Client: The target is SecB from Psychrobacter, a chaperone in protein export. Its site is an exposed strand edge beside a helix and a hydrophobic patch.

The target sequence is: MKHHPIQLKSIQIKKLYLEVFNKSLSDKEDFDVDLQFKIGSKLPEDNKDIIIVNFICNVQKVEGFQIEVNLFGIFEIEGEFPRDKVEHWAHHNAPLILLPYVRENVASLCVRSDLDFHLPLIEVPTFRYEK

The starting minibinder is: DLVEFIKELLKAAGAKVYKSRDGDEENYKFIIYDKETNTIIIYPISVYYERDDDDDDDDDELYLVIDIRYIIIKLN

Co-folded model of the target and the binder:
């Protein structure tokens, strides 16, 4: 029996994109990176127990590289959950569940192109733990 | 909540936060001074909603957008 009434059932990759424009500029640490998260939600009218959450991550380092990871998660409401709060949950909480998958795909693309880039949601504390 | 998670991480890193609002868009600047490198690091963050405006009249595609920029300014 699951703890949370809304459970992730599947993840589908819609787009994985990487383009390296200049490898030496891509490895420099002295210029800006633009990061955009777009989180979409869809509540199918003919099945109100399904929530589709689209997580689109764009990373651009000017003149260096560009990455897009576009995936969506299919969630199912298996227990009691306030229906007037589903859309908010899909935009604000579901992305926390999907973020590790987005991060893994970004890392995979970077490894394949020998890029020394990590998704920079603050290197300071929370993405480093022993185990 | 992803937005709050990002804000708390930056505050824990010692950032000063400046908030403003432009219509329905929330804007933040998180500013960290790195004394060892004499460097200012700025994270401008914009949070807003965006609706897909293709010729689809359905109201089923609302996007929460979080724009994060990472700007480094070296001081003399």
């Amino acid at each position: 029996m699951k703890h949370h009434p809304i459970q992730l059932k599947s993840i589908q990759i819609k787009k994985l994109y990487l383009e390296v424009f200049n490898k030496s500029l891509s490895d420099k640490e002295d210029f800006d990176v633009d990061l955009q998260f777009k989180i979409g939600s869809k509540l199918p009218e003919d099945n109100k127990d399904i929530i589709i959450v689209n997580f689109i991550c764009n990373v651009q380092k000017v003149e260096g590289f560009q990455i897009e990871v576009n995936l969506f998660g299919i969630f199912e409401i298996e227990g009691e959950f306030p229906r007037d709060k589903v859309e908010h949950w899909a935009h604000h909480n579901a992305p926390l569940i999907l973020l590790p998958y987005v991060r893994e795909n970004v890392a995979s693309l970077c490894v394949r192109s020998d890029l020394d880039f990590h998704l920079p949601l603050i290197e300071v504390p929370t993405f480093r733990y022993e185990k | 909540d992803l937005v709050e998670f990002i804000k708390e991480l930056l505050k824990a890193a010692g950032a000063k936060v400046y908030k403003s609002r432009d219509g329905d868009e929330e804007n933040y600047k998180f500013i960290i001074y790195d004394k060892e490198t004499n460097t200012i690091i700025i994270y401008p963050i914009s949070v807003y909603y965006e609706r897909d405006d293709d010729d689809d009249d359905d109201d089923d595609e609302l996007y929460l957008v979080i724009d994060i920029r990472y700007i480094i300014i070296k001081l003399n």

How do they fit together?

Consultant: All structures and binding effects here are computed estimates, with no experimental test behind them. The binder's fourth strand pairs with the target's backbone at Val33, Leu35, Phe37 and Ile39. From the binder's helix, Leu2, Phe5 and Ile6 cover the patch formed by target Phe37, Pro95, Leu96 and Leu121.

Client: What do the mutations L64I and I68F do in the pairing strand?

Consultant: This candidate scores below the start, which remains the baseline. Both backbone pairings survive, and binder Phe68 adds target Phe37. However, Ile64 trades target His92 for Ile39, and binder Tyr49 leaves target His91. Looser contact with the histidines may be the cost.

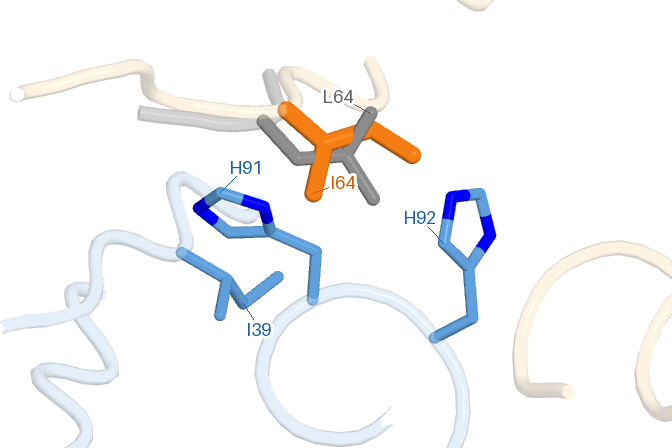
L64I is shown with target Ile39, His91 and His92, with the old side chain gray, the new one orange and the target's residues blue. The close-ups each come from a single predicted structure, whose polar contacts are dashed; some don't hold up in repeat predictions, and the text doesn't count them.

Client: And I68F with V65Q?

Consultant: That underperforms in silico too. Phe68 again reaches target Phe37, and the strand's far end gains target Phe31. But Gln65 loses valine's contact with target Gln36, and binder Glu50 loses its salt bridge to target Lys38. I68F is common to both setbacks, though never isolated.

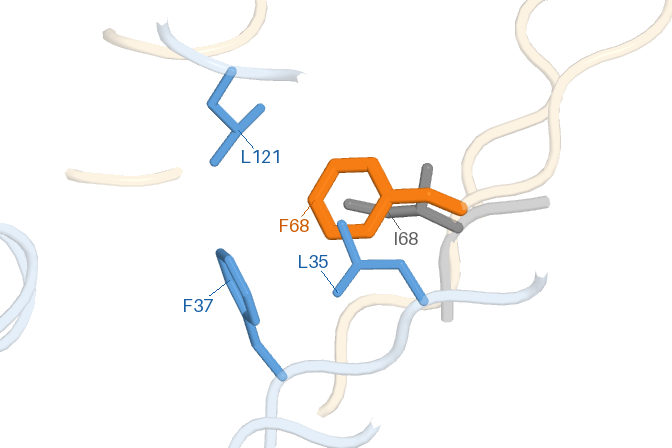
I68F appears with target Leu35, Phe37 and Leu121.

Client: What about Y49K and R69Y?

Consultant: The candidate scores level, so the baseline stays. In the third strand, Lys49 gives up target His91 and His92. Tyr69 rests against target Asp34, replacing salt bridges to Asp32 and Asp34. The contacts don't explain why these losses are tolerated.

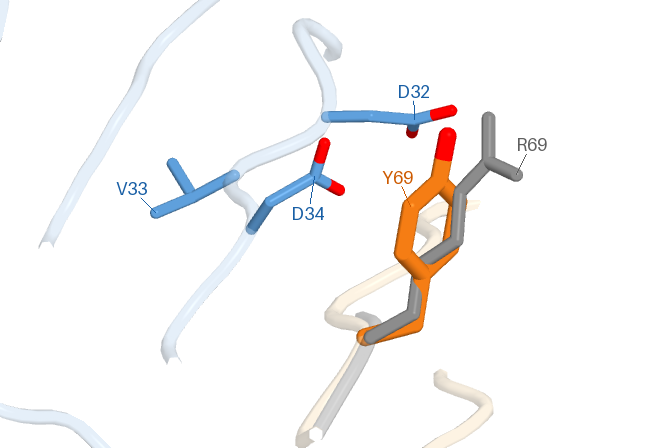
R69Y is drawn with target Asp32, Val33 and Asp34.

Client: Suppose I6V, L62H, V65K and I66F come together?

Consultant: They score below the baseline and are dropped. The original residues touch target Leu121, His91 and the edge strand, but the mutant cannot be placed reliably, so no single mutation can be blamed.

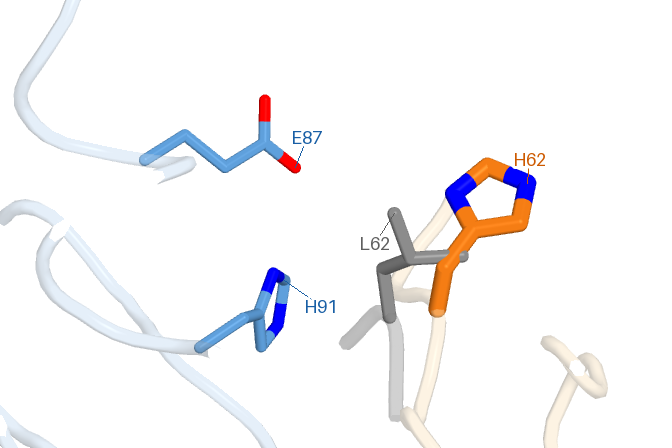
L62H is shown with target Glu87 and His91.

Client: How do D56S and E61V fare, in the acidic loop before the pairing strand?

Consultant: They score above the baseline and are kept. Binder Glu61 only grazes target Ser41 and Lys42, whereas Val61 settles against Gly40. A compact nonpolar group plausibly suits the surface that glycine leaves open. Position 56 has no lasting contact either way.

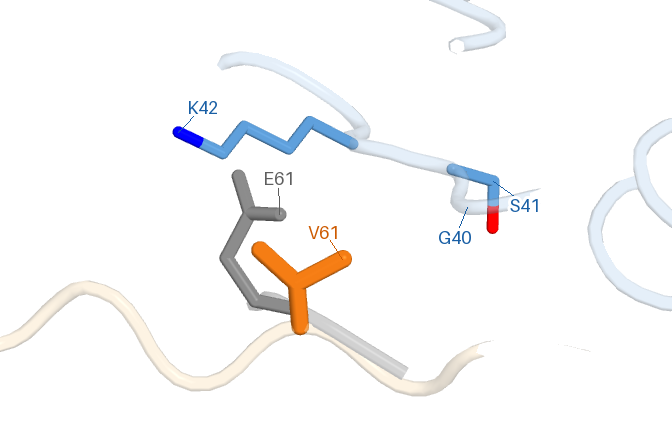
E61V appears with target Gly40, Ser41 and Lys42.

Client: What of Y70I and I72V, at the strand's far end?

Consultant: This pair outperforms in silico and joins the baseline. Ile70 keeps the backbone bond to target Val33 and the contact with Pro120, and now also nestles against Val33. Val72 meets target Asp30, and binder Ile66 gains side-chain contact with target Phe37. Isoleucine's preference for strands may help.

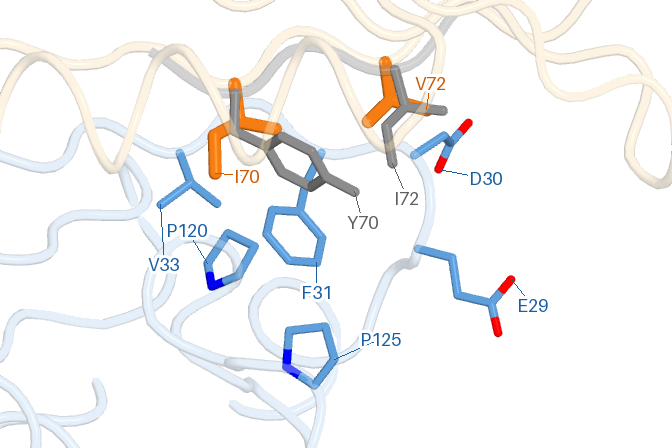
Y70I and I72V are drawn with target Asp30, Phe31, Val33 and Pro120.

Client: And L2F and F5M in the helix, with E36K and D57E in loops?

Consultant: The candidate scores above the baseline and replaces it. Where Leu2 touches target Pro95 and Leu96, Phe2 also reaches Phe37, Ile39, Phe55 and Leu99. Met5 keeps target Leu96 but loses Val124, and neither loop residue engages. The ring filling a hydrophobic pocket is the likeliest explanation, though it is not isolated.

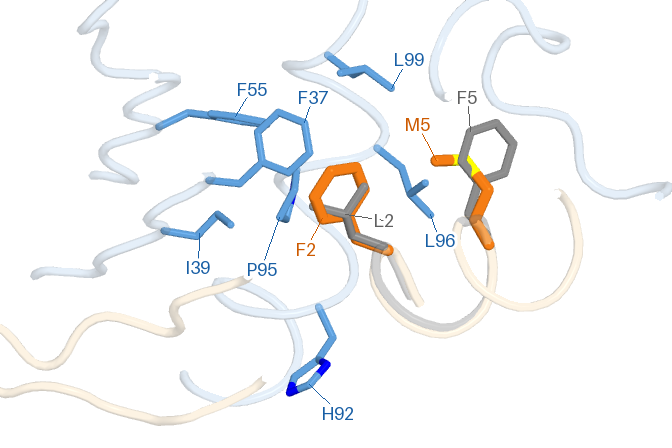
L2F and F5M are shown with target Phe37, Ile39, Phe55, Pro95, Leu96 and Leu99.

Client: What happens with Y63F and L64I?

Consultant: They score about the same and are not adopted. Lacking the hydroxyl, Phe63 loses a hydrogen bond to target Asn54 but touches Ile56, while Ile64 adds side-chain contact with target Ile39. These exchanges may cancel.

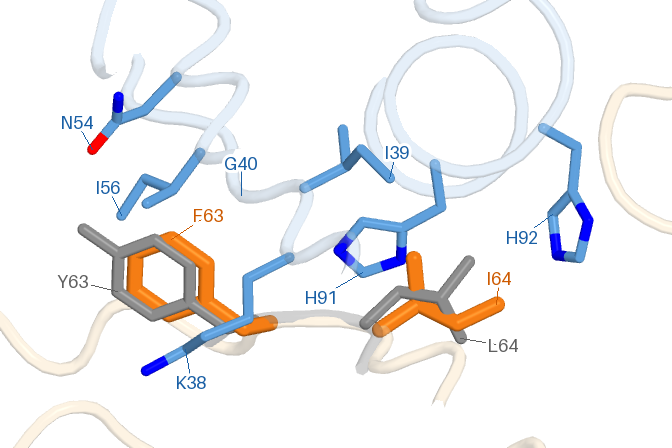
Y63F and L64I appear with target Lys38, Ile39, Asn54, Ile56 and His91.

Client: And D1V with Y49N?

Consultant: That underperforms in silico, leaving the baseline in place. Binder Asp1 and Tyr49 both hydrogen-bond to target His92. Val1 offers a backbone bond instead and touches target Leu96, while Asn49 disengages and binder Phe2 loses target Leu99. Since the Y49K candidate tolerates losing tyrosine, the change at the helix start may matter more.

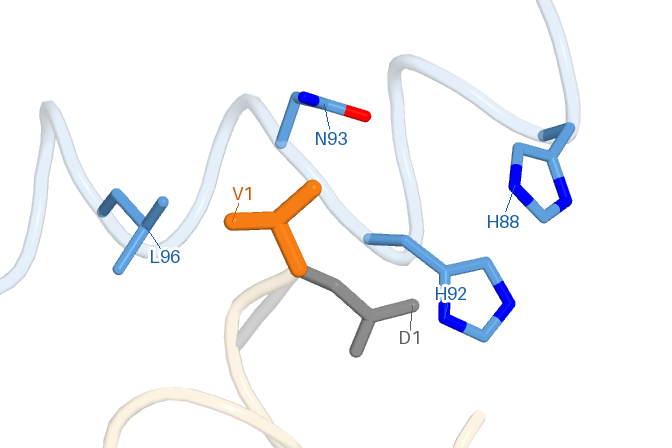
D1V is drawn with target His88, His92, Asn93 and Leu96.

Client: What about K29L and E50R, in the second and third strands?

Consultant: They score above the baseline and carry forward. Arg50 forfeits glutamate's salt bridge to target Lys38, and position 29 has no stable contact before or after. Binder Leu64 regains target His92, but the contacts don't really explain the gain.

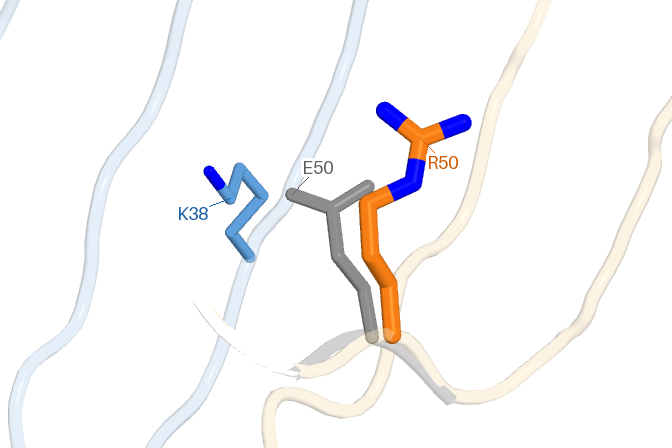
E50R is shown with target Lys38.

Client: How does the combination F2P, L9A, V61S and I66E do?

Consultant: It scores far below the baseline and is discarded. The binder docks differently: Pro2 makes none of phenylalanine's pocket contacts, Ala9 is out of contact, and Ser61 loses target Gly40. Glu66 pairs with target Ile39 instead of Phe37 and hydrogen-bonds to His91 and Thr126. Emptying the pocket while placing a charge beside it probably undoes the original fit.

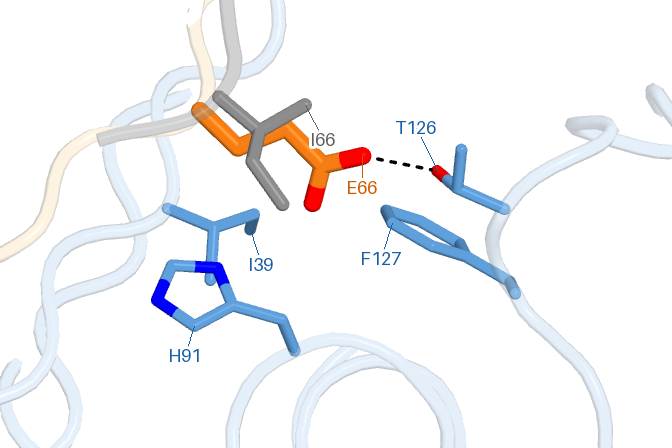
I66E appears with target Ile39, His91, Thr126 and Phe127, with the old binder laid onto the new pose.

Client: And L9Q with I70V?

Consultant: The result is level, and the baseline stands. In the helix, Leu9 only brushes the target, whereas Gln9 hydrogen-bonds to the backbone of target Ile122 and Glu123. The shorter Val70 keeps its pairing but loses side-chain contact with target Val33 and Pro120, perhaps offsetting that gain.

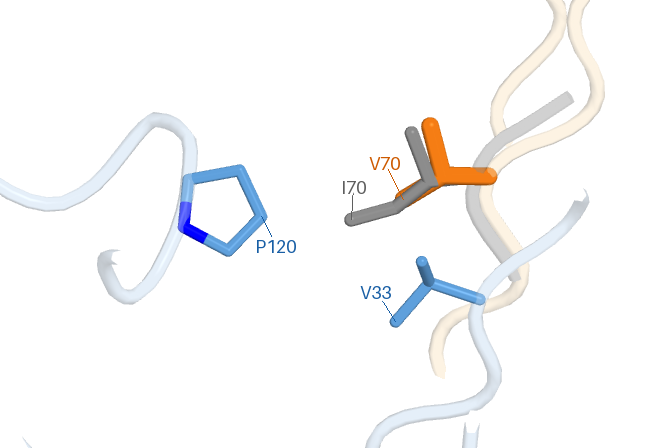
I70V is drawn with target Val33 and Pro120.

Client: What do F2L and I6L do?

Consultant: They underperform in silico and are set aside. Leu2 falls short of target Ile39, Phe55 and Leu99, and binder positions 6 and 68 both lose target Phe37. This supports the idea that the pocket prefers a larger side chain.

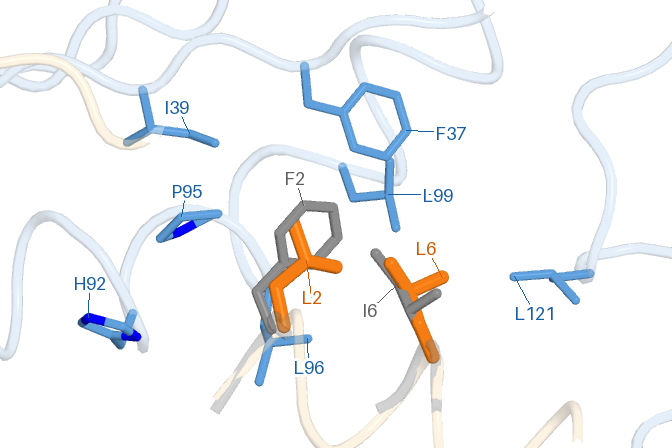
F2L and I6L are shown with target Phe37, Ile39, Pro95, Leu96, Leu99 and Leu121.

Client: What about L9T, T39E, D52G and D58E?

Consultant: This candidate scores above the baseline and takes its place. Thr9 sits against target Leu121, which leucine only skims. Glu58, one carbon longer than the unengaged aspartate, forms a salt bridge with target Lys14 and touches Phe72. Nearby, binder Ser56 bonds to target Lys14 and Asn70, and binder Glu57 meets target Lys38. Positions 39 and 52 stay off the interface, and binder Arg69 loses target Asp32. Anchoring the loop and seating the helix may both contribute.

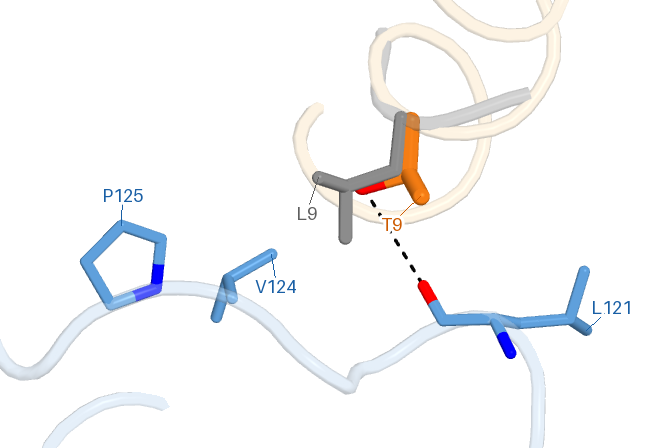
L9T appears with target Leu121, Val124 and Pro125.

Client: And T37R with K74P?

Consultant: They score on a par with the baseline and are not kept. Arg37, in a loop, comes just within reach of target Glu29, while Pro74 gives up lysine's equally faint contact there. Both positions seem peripheral.

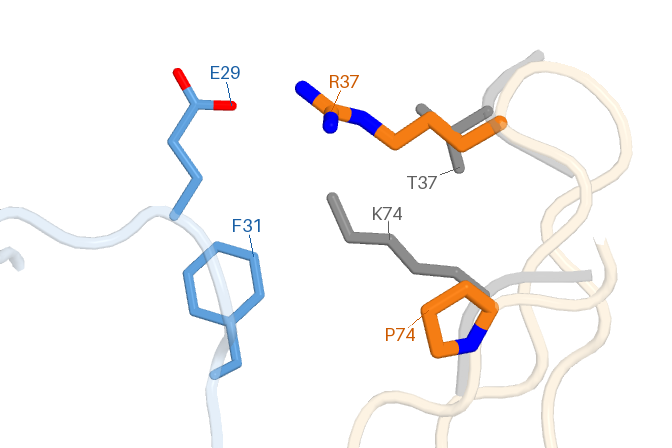
T37R and K74P are drawn with target Glu29 and Phe31.

Client: How about F2L, Y48W, D67N and R69Y?

Consultant: The set scores below the baseline, which holds. Leu2 again loses target Ile39, Phe55 and Leu99. Trp48 finds no partner, Asn67 keeps the hydrogen bond to target Gln36, and Tyr69 loses the salt bridge to target Asp34. With R69Y tolerated earlier, the underfilled pocket is the leading suspect.

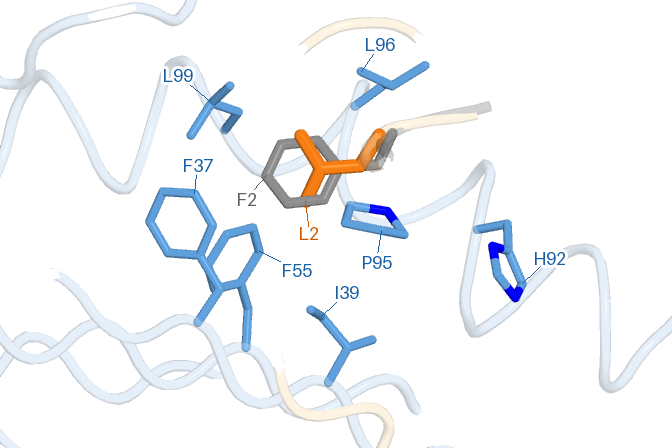
F2L is shown with target Phe37, Ile39, Phe55, Pro95, Leu96 and Leu99.

Client: And T37R with R51I?

Consultant: It scores about even, so nothing changes. Unlike threonine, Arg37 forms a salt bridge with target Glu29, and binder Arg69 recovers one with target Asp32. Position 51 remains unengaged. Such bridges may add little because water competes for the charges.

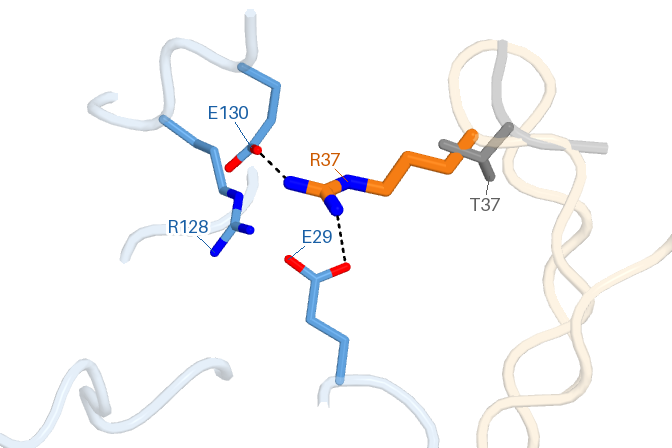
T37R appears with target Glu29, Arg128 and Glu130.

Client: Which design comes out best overall?

Consultant: The candidate that adds L9T, T39E, D52G and D58E to the mutations already kept. It scores far above the start, with a confidently predicted interface.

Its sequence is: DFVEMIKETLKAAGAKVYKSRDGDEENYLFIIYDKKTNEIIIYPISVYYRRGDDDSEEDDVLYLVIDIRIIVIKLN

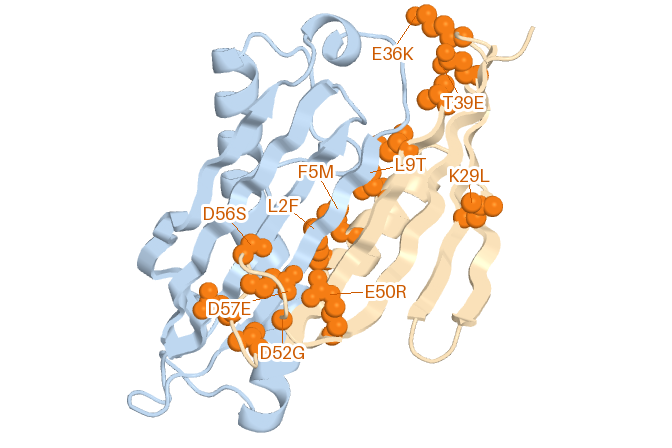
The whole complex shows the target in pale blue and the binder in pale orange, with side chains that differ from the start as orange spheres.

Client: So what does this target want from a binder?

Consultant: The predictions favor a strand paired to the target's edge through binder positions 64, 66, 68 and 70, carrying leucine or isoleucine. Beside it, they favor phenylalanine at binder position 2, reaching target Phe55 and Leu99. Binder Asp1 and Tyr49 supply hydrogen bonds to target His92. Compact Val61 and Thr9, and Glu58 facing target Lys14, also belong to favored combinations, though none is isolated.

The combinations to avoid are those with leucine or proline at binder position 2, a charge at 66, phenylalanine at 68, or both Asp1 and Tyr49 replaced. Salt bridges alone are a poor guide to predicted binding, so keep the strand in register and the hydrophobic pocket filled first.